# Substitutions in a minibinder against a nuclear transport factor 2 family protein

The target is a nuclear transport factor 2 family protein from Nonomuraea typhae.

Target sequence: MDPEAVTRRLYDALAAGDLEAYRALIAEDVVFHVDGTSIVAGTHRGIDAVVRLGTLVLGETGGTFRTDLRSVLANDSHAVVLHHWTAERRGRRIAMDNVNVYRFENGLVAERWEVIADQEEHDAFWAG

Starting binder: MSEEEEEEELREKALEVMLAYVEETNPPFSSGTYEILKEIWNRVEEGEDEDPDEVVERIERRR

Predicted starting complex, target first:
């Protein structure tokens, strides 16, 4: 399955809260990079850590997390995604655009970088 | 070259420029990084034939 197709399925799984489908698209030795100082920030290494991050996001937002995949550009090894996401947490609401960059190995997500539109708002929303 | 081939070529170039820019700037990223990537994306989506390298140069000059 090519990177664009994998990316679209990844976002479908996230939108559905389907962590099994999500896990199936991701390499065992994956790395996710999240900038900032919040509870989601850091370098998340390995499929278990990445799935725990997804679980954390879904759990902390109480089923309100929504994402709209606006556009995808991809080649044989990488994809760049523009998505708009919204969520509610601890009485606060956020709406934000991200540009996410994915690297693929053997048809699976191997690495992700998030390029966040407003790091200060992101850190405040996900504050510990 | 057909319009479809020109659009595909533009998309491929835009992707290459974005990936190179992300690799060059390396995390942690700035709001400026997001703005450049978004502007390249906007040009591609609007069907503009501006070279993605020129988009980066133009935005960086204004900063």
């Amino acid at each position: 399955m090519d990177p664009e197709a994998v990316t679209r399925r990844l976002y479908d799984a996230l939108a559905a809260g389907d962590l099994e489908a999500y896990r199936a698209l991701i390499a065992e030795d994956v790395v996710f990079h999240v900038d900032g100082t919040s509870i989601v920030a850091g370098t998340h290494r390995g499929i278990d850590a990445v799935v725990r991050l997804g679980t954390l996001v879904l759990g902390e937002t109480g089923g309100t997390f929504r994402t709209d995949l606006r556009s995808v550009l991809a080649n044989d090894s990488h994809a760049v995604v523009l998505h708009h996401w919204t969520a509610e947490r601890r009485g606060r609401r956020i709406a934000m655009d991200n540009v996410n960059v994915y690297r693929f190995e053997n048809g699976l997500v191997a690495e992700r970088w998030e390029v966040i539109a407003d790091q200060e708002e992101h850190d405040a929303f996900w504050a510990g | 070259m057909s319009e479809e081939e020109e659009e595909e070529e533009l998309r491929e170039k835009a992707l290459e420029v974005m990936l190179a820019y992300v690799e060059e700037t390396n995390p942690p990223f700035s709001s400026g990084t997001y703005e450049i990537l978004k502007e390249i994306w906007n040009r591609v989506e609007e069907g503009e034939d501006e070279d993605p390298d020129e988009v980066v140069e133009r935005i960086e000059r204004r900063r």

Every structure and outcome here is computed by a predictive model, not measured in an assay.

## Step 1: L15V, M18L, L19A

Problem: In the binder's first helix, L15 touches target L73, A74, N75 and V80, M18 touches target L73 and V80, and L19 meets target H78. Is the L15V, M18L, L19A variant predicted to bind better or worse than the start?

Solution: Neither; about the same, so the start remains the working design. V15 trades target V80 for H78, L18 loses target L73, and A19 keeps its partner. New contacts from binder V22 and E23 may offset the losses.

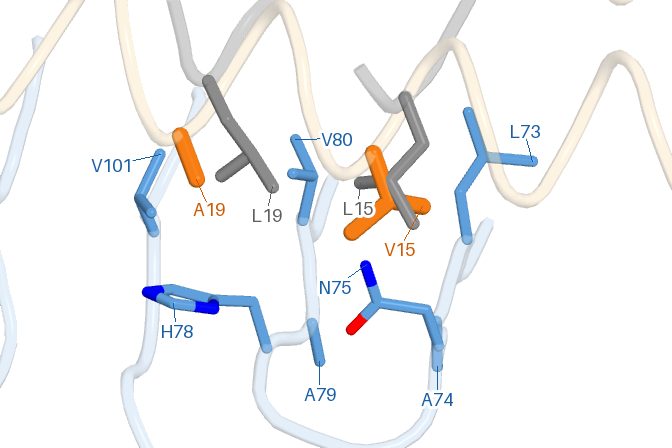
L15V and L19A near target L73, H78 and V80, with old side chains gray, new ones orange and target residues blue. Only one of the repeated predictions is pictured each time, with dashes for its possible hydrogen bonds; some don't hold up in repeat predictions, and the text doesn't count them.

## Step 2: L15A

Problem: Binder L15 rests against target L73, A74, N75 and V80. Would L15A be expected to mature affinity?

Solution: No, predicted affinity erodes. A15 only grazes target L73 and V80, and the binder sits differently. A methyl group is probably too short to anchor this hydrophobic patch.

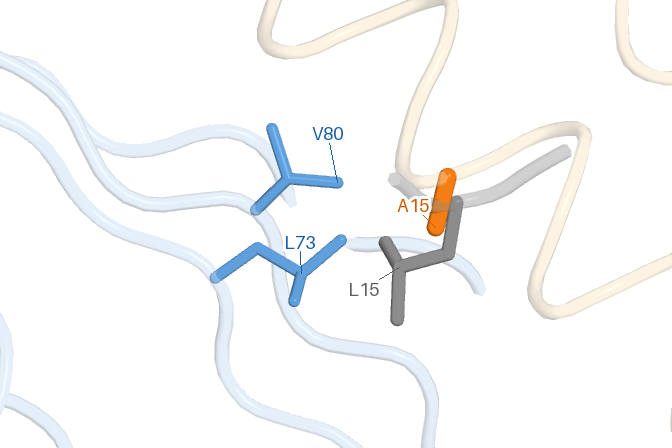
L15A beside target L73 and V80, with the old binder overlaid on the new pose.

## Step 3: R11Y

Problem: Binder R11, in the first helix, leans on target L73. With R11Y, does the modelled binder become less sticky?

Solution: Yes, less sticky in the model. Y11 keeps that contact and adds hydrogen bonds to the backbone of target V72 and A74, so the contacts do not explain the decline.

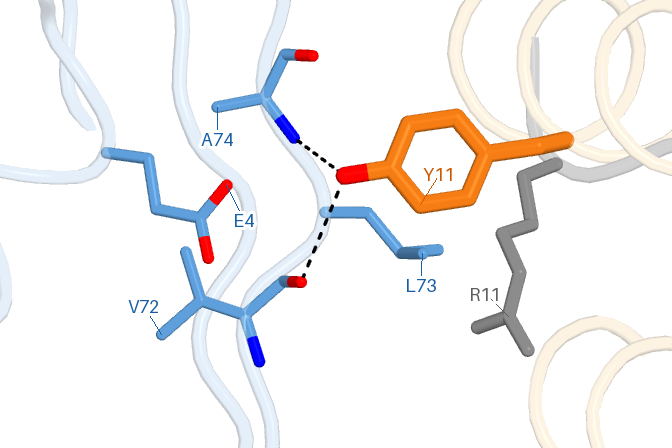
R11Y beside target V72, L73 and A74.

## Step 4: L15F

Problem: L15F replaces the binder leucine lying on target L73, A74, N75 and V80. Is predicted binding weaker or stronger?

Solution: Weaker, most likely. F15 also reaches target H78 and A79, but binder M18 loses target L73. With alanine also unfavorable, this position seems to suit a medium aliphatic side chain.

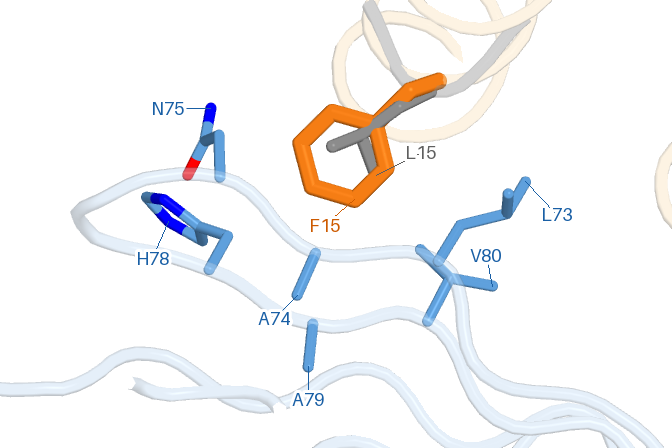
L15F among target L73, N75, H78 and V80.

## Step 5: M18L, P28M, Y34N

Problem: Binder M18 touches target L73 and V80, and loop residue P28 grazes target D35. Y34, in the binder's second helix, covers target D97, V99, V115, I116 and A117. Should M18L, P28M and Y34N make predicted binding better or worse?

Solution: Far worse. The model cannot place the binder reliably, so no new contacts can be read. Polar asparagine may suit the target's valines poorly, but no substitution is isolated.

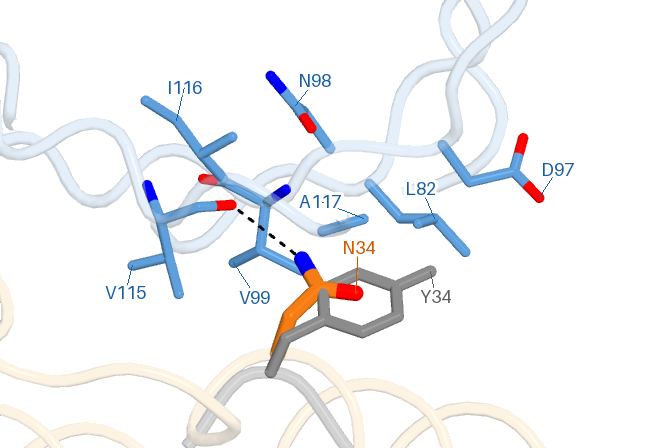
Y34N with target D97, V99 and V115.

## Step 6: P27K, T33L, Y34E

Problem: Binder P27, in the loop, meets target W113. Binder T33 and Y34 share target V115, with Y34 also spanning target D97, V99, I116 and A117. Would P27K, T33L and Y34E mature predicted affinity?

Solution: No, predicted affinity erodes sharply, and no dependable arrangement emerges. Glutamate near the target's acidic D97 and nonpolar valines is a plausible cause, though either other substitution could contribute.

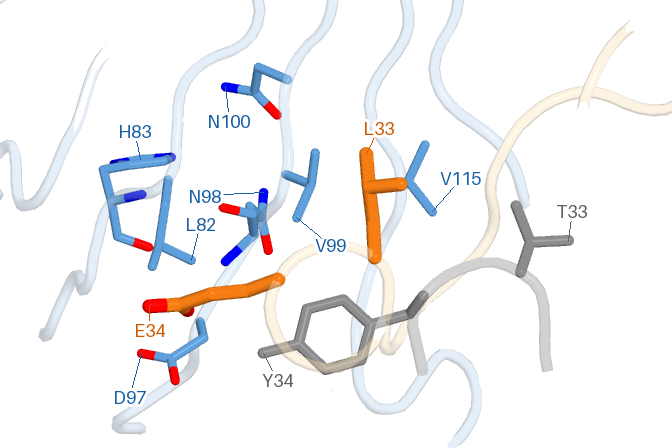
Y34E and T33L, overlaid on the earlier design's pose, near target D97, V99 and V115.

## Step 7: W41Y

Problem: Binder W41, in the second helix, hydrogen-bonds to target S71 and covers target V72, L73, V80, V81 and L82. Does W41Y make the modelled binder less sticky?

Solution: No, about equally sticky in the model. Y41 covers much of the same surface and bonds to the backbone of target S71, while binder Y34 and K38 gain polar contacts with target D97. Tryptophan appears replaceable here.

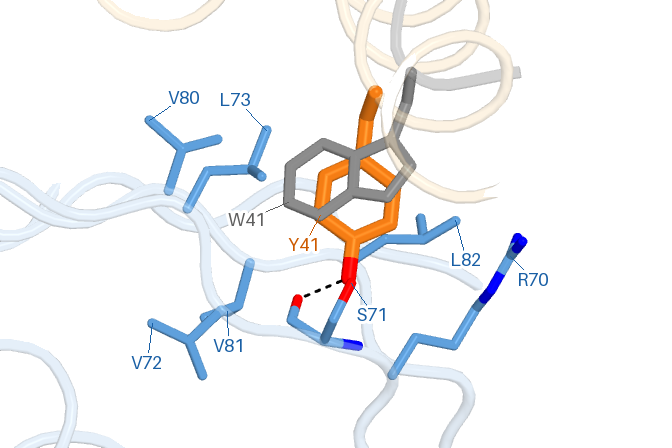
W41Y beside target R70, S71, L73 and L82.

## Step 8: Y34V

Problem: Y34V removes the binder ring spanning target D97, V99, V115, I116 and A117. Is binding expected to be weaker or stronger?

Solution: Probably neither; roughly equal. Binder V34 keeps only target A117, and the loop loses contacts with target D35 and W113. Fresh packing by binder L19 and V22 may compensate.

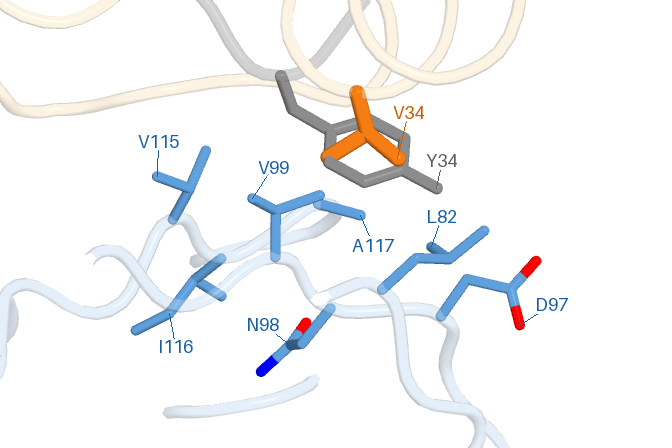
Y34V near target V99, V115 and A117.

## Step 9: M18W, Y34V, W41L

Problem: Binder M18 and W41 share target L73 and V80, while Y34 lies over target V99 and V115. Is the M18W, Y34V, W41L variant predicted to bind better or worse?

Solution: Far worse, with no trustworthy placement. Y34V alone is tolerated, which points to the other substitutions or the combination. One possibility is that bulky W18 crowds the interface.

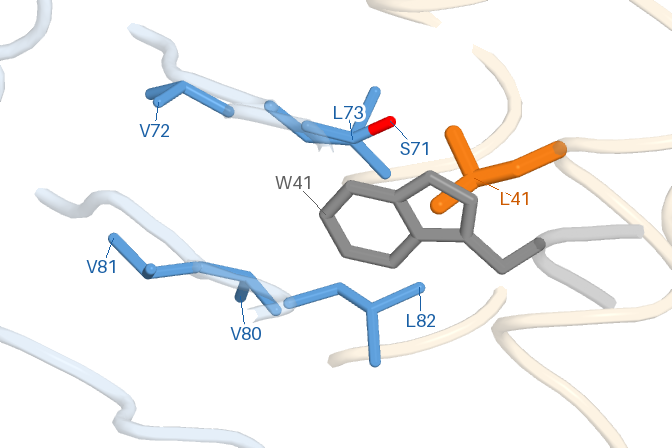
W41L with target S71, L73 and L82.

## Step 10: P28K, E45D

Problem: Binder P28 brushes target D35, and E45, in the second helix, hydrogen-bonds to target S71. Would P28K with E45D count as affinity-maturing in the model?

Solution: No, predicted affinity stays flat. Neither new residue holds a consistent contact. The shorter aspartate presumably cannot reach target S71, and gains by binder L19, V22 and Y34 may balance the losses.

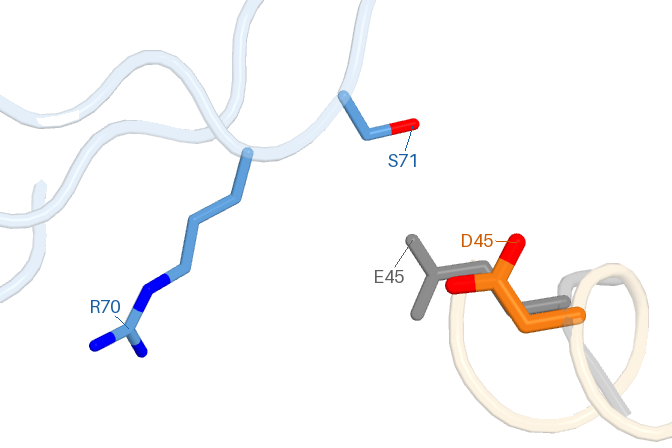
E45D near target R70 and S71.

## Step 11: Y34L

Problem: Binder Y34 sits on target D97, V99, V115, I116 and A117. With Y34L, is the binder predicted to become less sticky?

Solution: Yes, predicted stickiness falls. L34 retains target V99, V115 and A117 but loses the other two. Valine loses more without a penalty, so contacts alone do not account for this.

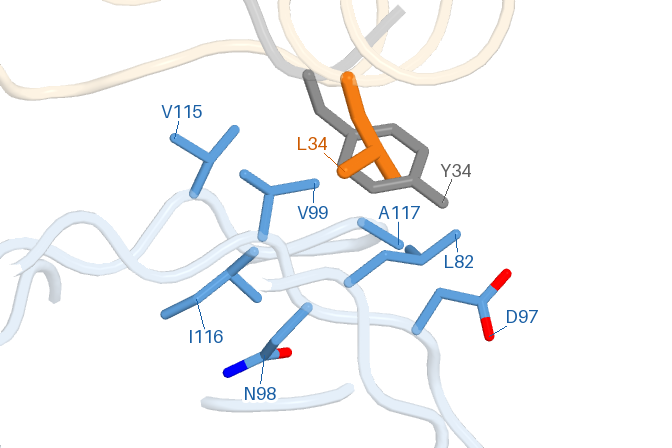
Y34L beside target V99, V115 and A117.

## Step 12: P28A, Y34H, L37F

Problem: Binder P28 skims target D35, while Y34 and its helix neighbor L37 both touch target V99 and V115. Do P28A, Y34H and L37F make computed binding weaker or stronger?

Solution: Weaker, most likely. A28 has no lasting contact, H34 bonds to the backbone of target D97, and F37 meets target V80 and V99. Both rings miss target V115 and the loop sheds contacts, but the cause remains unresolved.

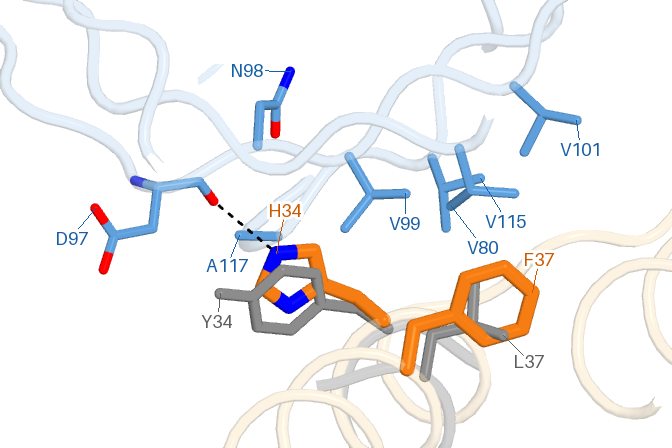
Y34H and L37F near target V80, D97, V99 and V115.

## Step 13: F29N

Problem: Binder F29, in the loop, lies against target W113 and V115 and makes a backbone hydrogen bond to target D35. Is F29N predicted to bind better or worse?

Solution: Neither; about the same. N29 merely brushes target D35, but binder S31 gains hydrogen bonds to the backbone of target A117 and Q119, perhaps making up for the lost ring.

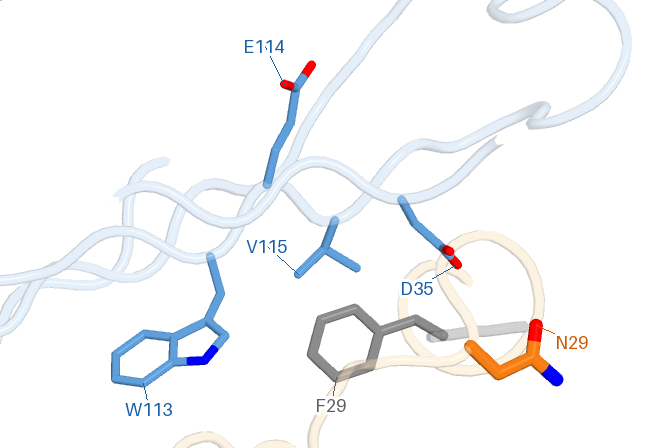
F29N near target D35, W113 and V115.

## Step 14: Y34F, W41A

Problem: Binder Y34 covers the patch around target V99, and W41 spans target S71 to L73 and V80 to L82. Would Y34F with W41A mature predicted affinity?

Solution: Yes, predicted affinity rises greatly, and both enter the working design. F34 keeps tyrosine's contacts and adds target N98, A41 scarcely reaches target S71, and binder K38 forms a salt bridge with target D97. Dropping the hydroxyl may make the ring easier to bury, and less bulk at binder position 41 may let the helix settle. Neither substitution is tested alone.

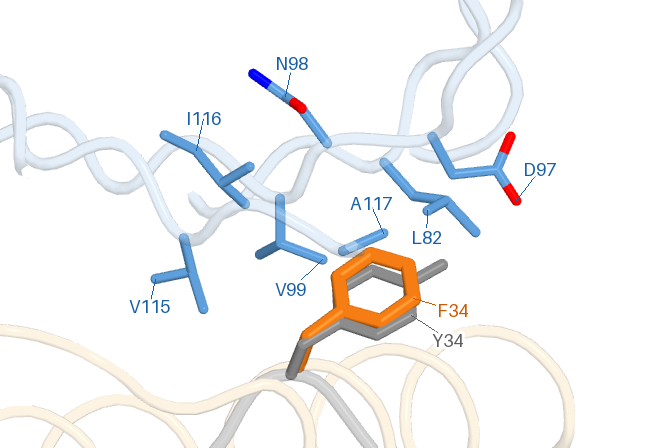
Y34F against target D97, N98, V99 and V115.

## Step 15: P27W

Problem: In the new working design, binder P27 only grazes target D35. Does P27W leave the modelled binder less sticky?

Solution: No, it is predicted to become stickier, and P27W is kept. W27 lies against target H33, V34, D35 and W113. Its broad indole ring probably buries enough surface to outweigh the lost hydrogen bond between binder F29 and target D35.

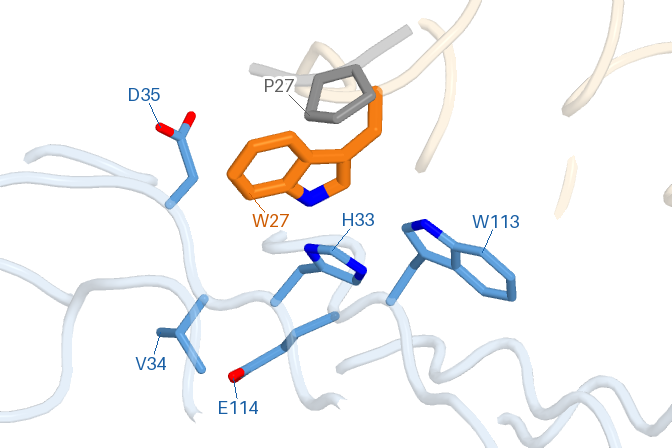
P27W beside target H33, V34, D35 and W113.

## Step 16: S30T, K38A, N42E

Problem: Binder S30, in the loop, brushes target V115. In the second helix, K38 touches target L82 and pairs with target D97, while N42 skims target L82. Do S30T, K38A and N42E make predicted binding weaker or stronger?

Solution: Stronger, most likely, and all three are kept. T30 lightly touches target V115 and I116, A38 grazes target L82 and V99, and both E42 and binder F34 now rest on target L82. That packing may help, but the contacts explain the gain poorly: the salt bridge disappears, and E42 brings a like charge near target D97.

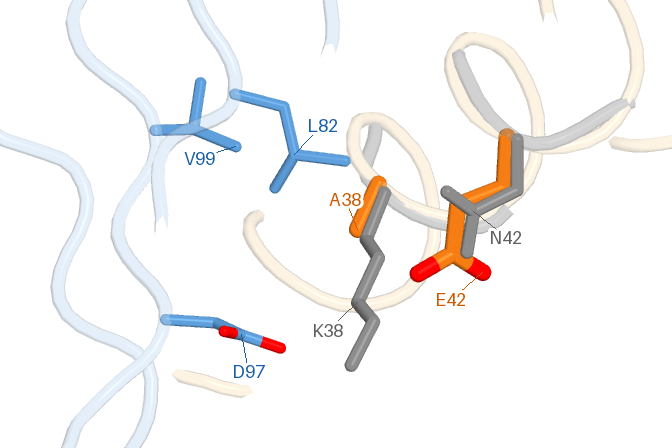
K38A and N42E near target L82, D97 and V99.

## The final design: P27W, S30T, Y34F, K38A, W41A, N42E

The best design combines steps 14, 15 and 16. It is predicted to bind far better than the start, with a confidently modelled interface.

Final binder: MSEEEEEEELREKALEVMLAYVEETNWPFTSGTFEILAEIAERVEEGEDEDPDEVVERIERRR

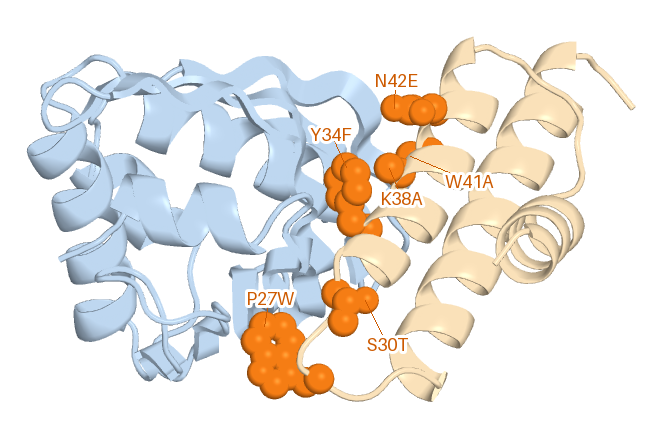
The whole final complex, with the target pale blue, the binder pale orange and side chains that differ from the start as orange spheres.

## What this target wants from a binder

The predictions favor mostly hydrophobic packing across the target's strands. In the first helix, binder L15 and M18 cover target L73 and V80. Position 15 does best with a medium aliphatic side chain, and position 11 prefers arginine to tyrosine. In the loop, tryptophan at binder position 27, beside target W113, is the only gain traced to a single substitution, whereas binder F29 appears replaceable.

In the second helix, the predictions favor F34 over target V99 together with a small A41, and then A38 and E42 as a set with loop residue T30. They argue against alanine or phenylalanine at binder position 15 and leucine at 34. Asparagine, glutamate and histidine at 34 also warrant caution, although each appears only alongside other substitutions. Extra contacts or hydrogen bonds alone do not guarantee stronger predicted binding.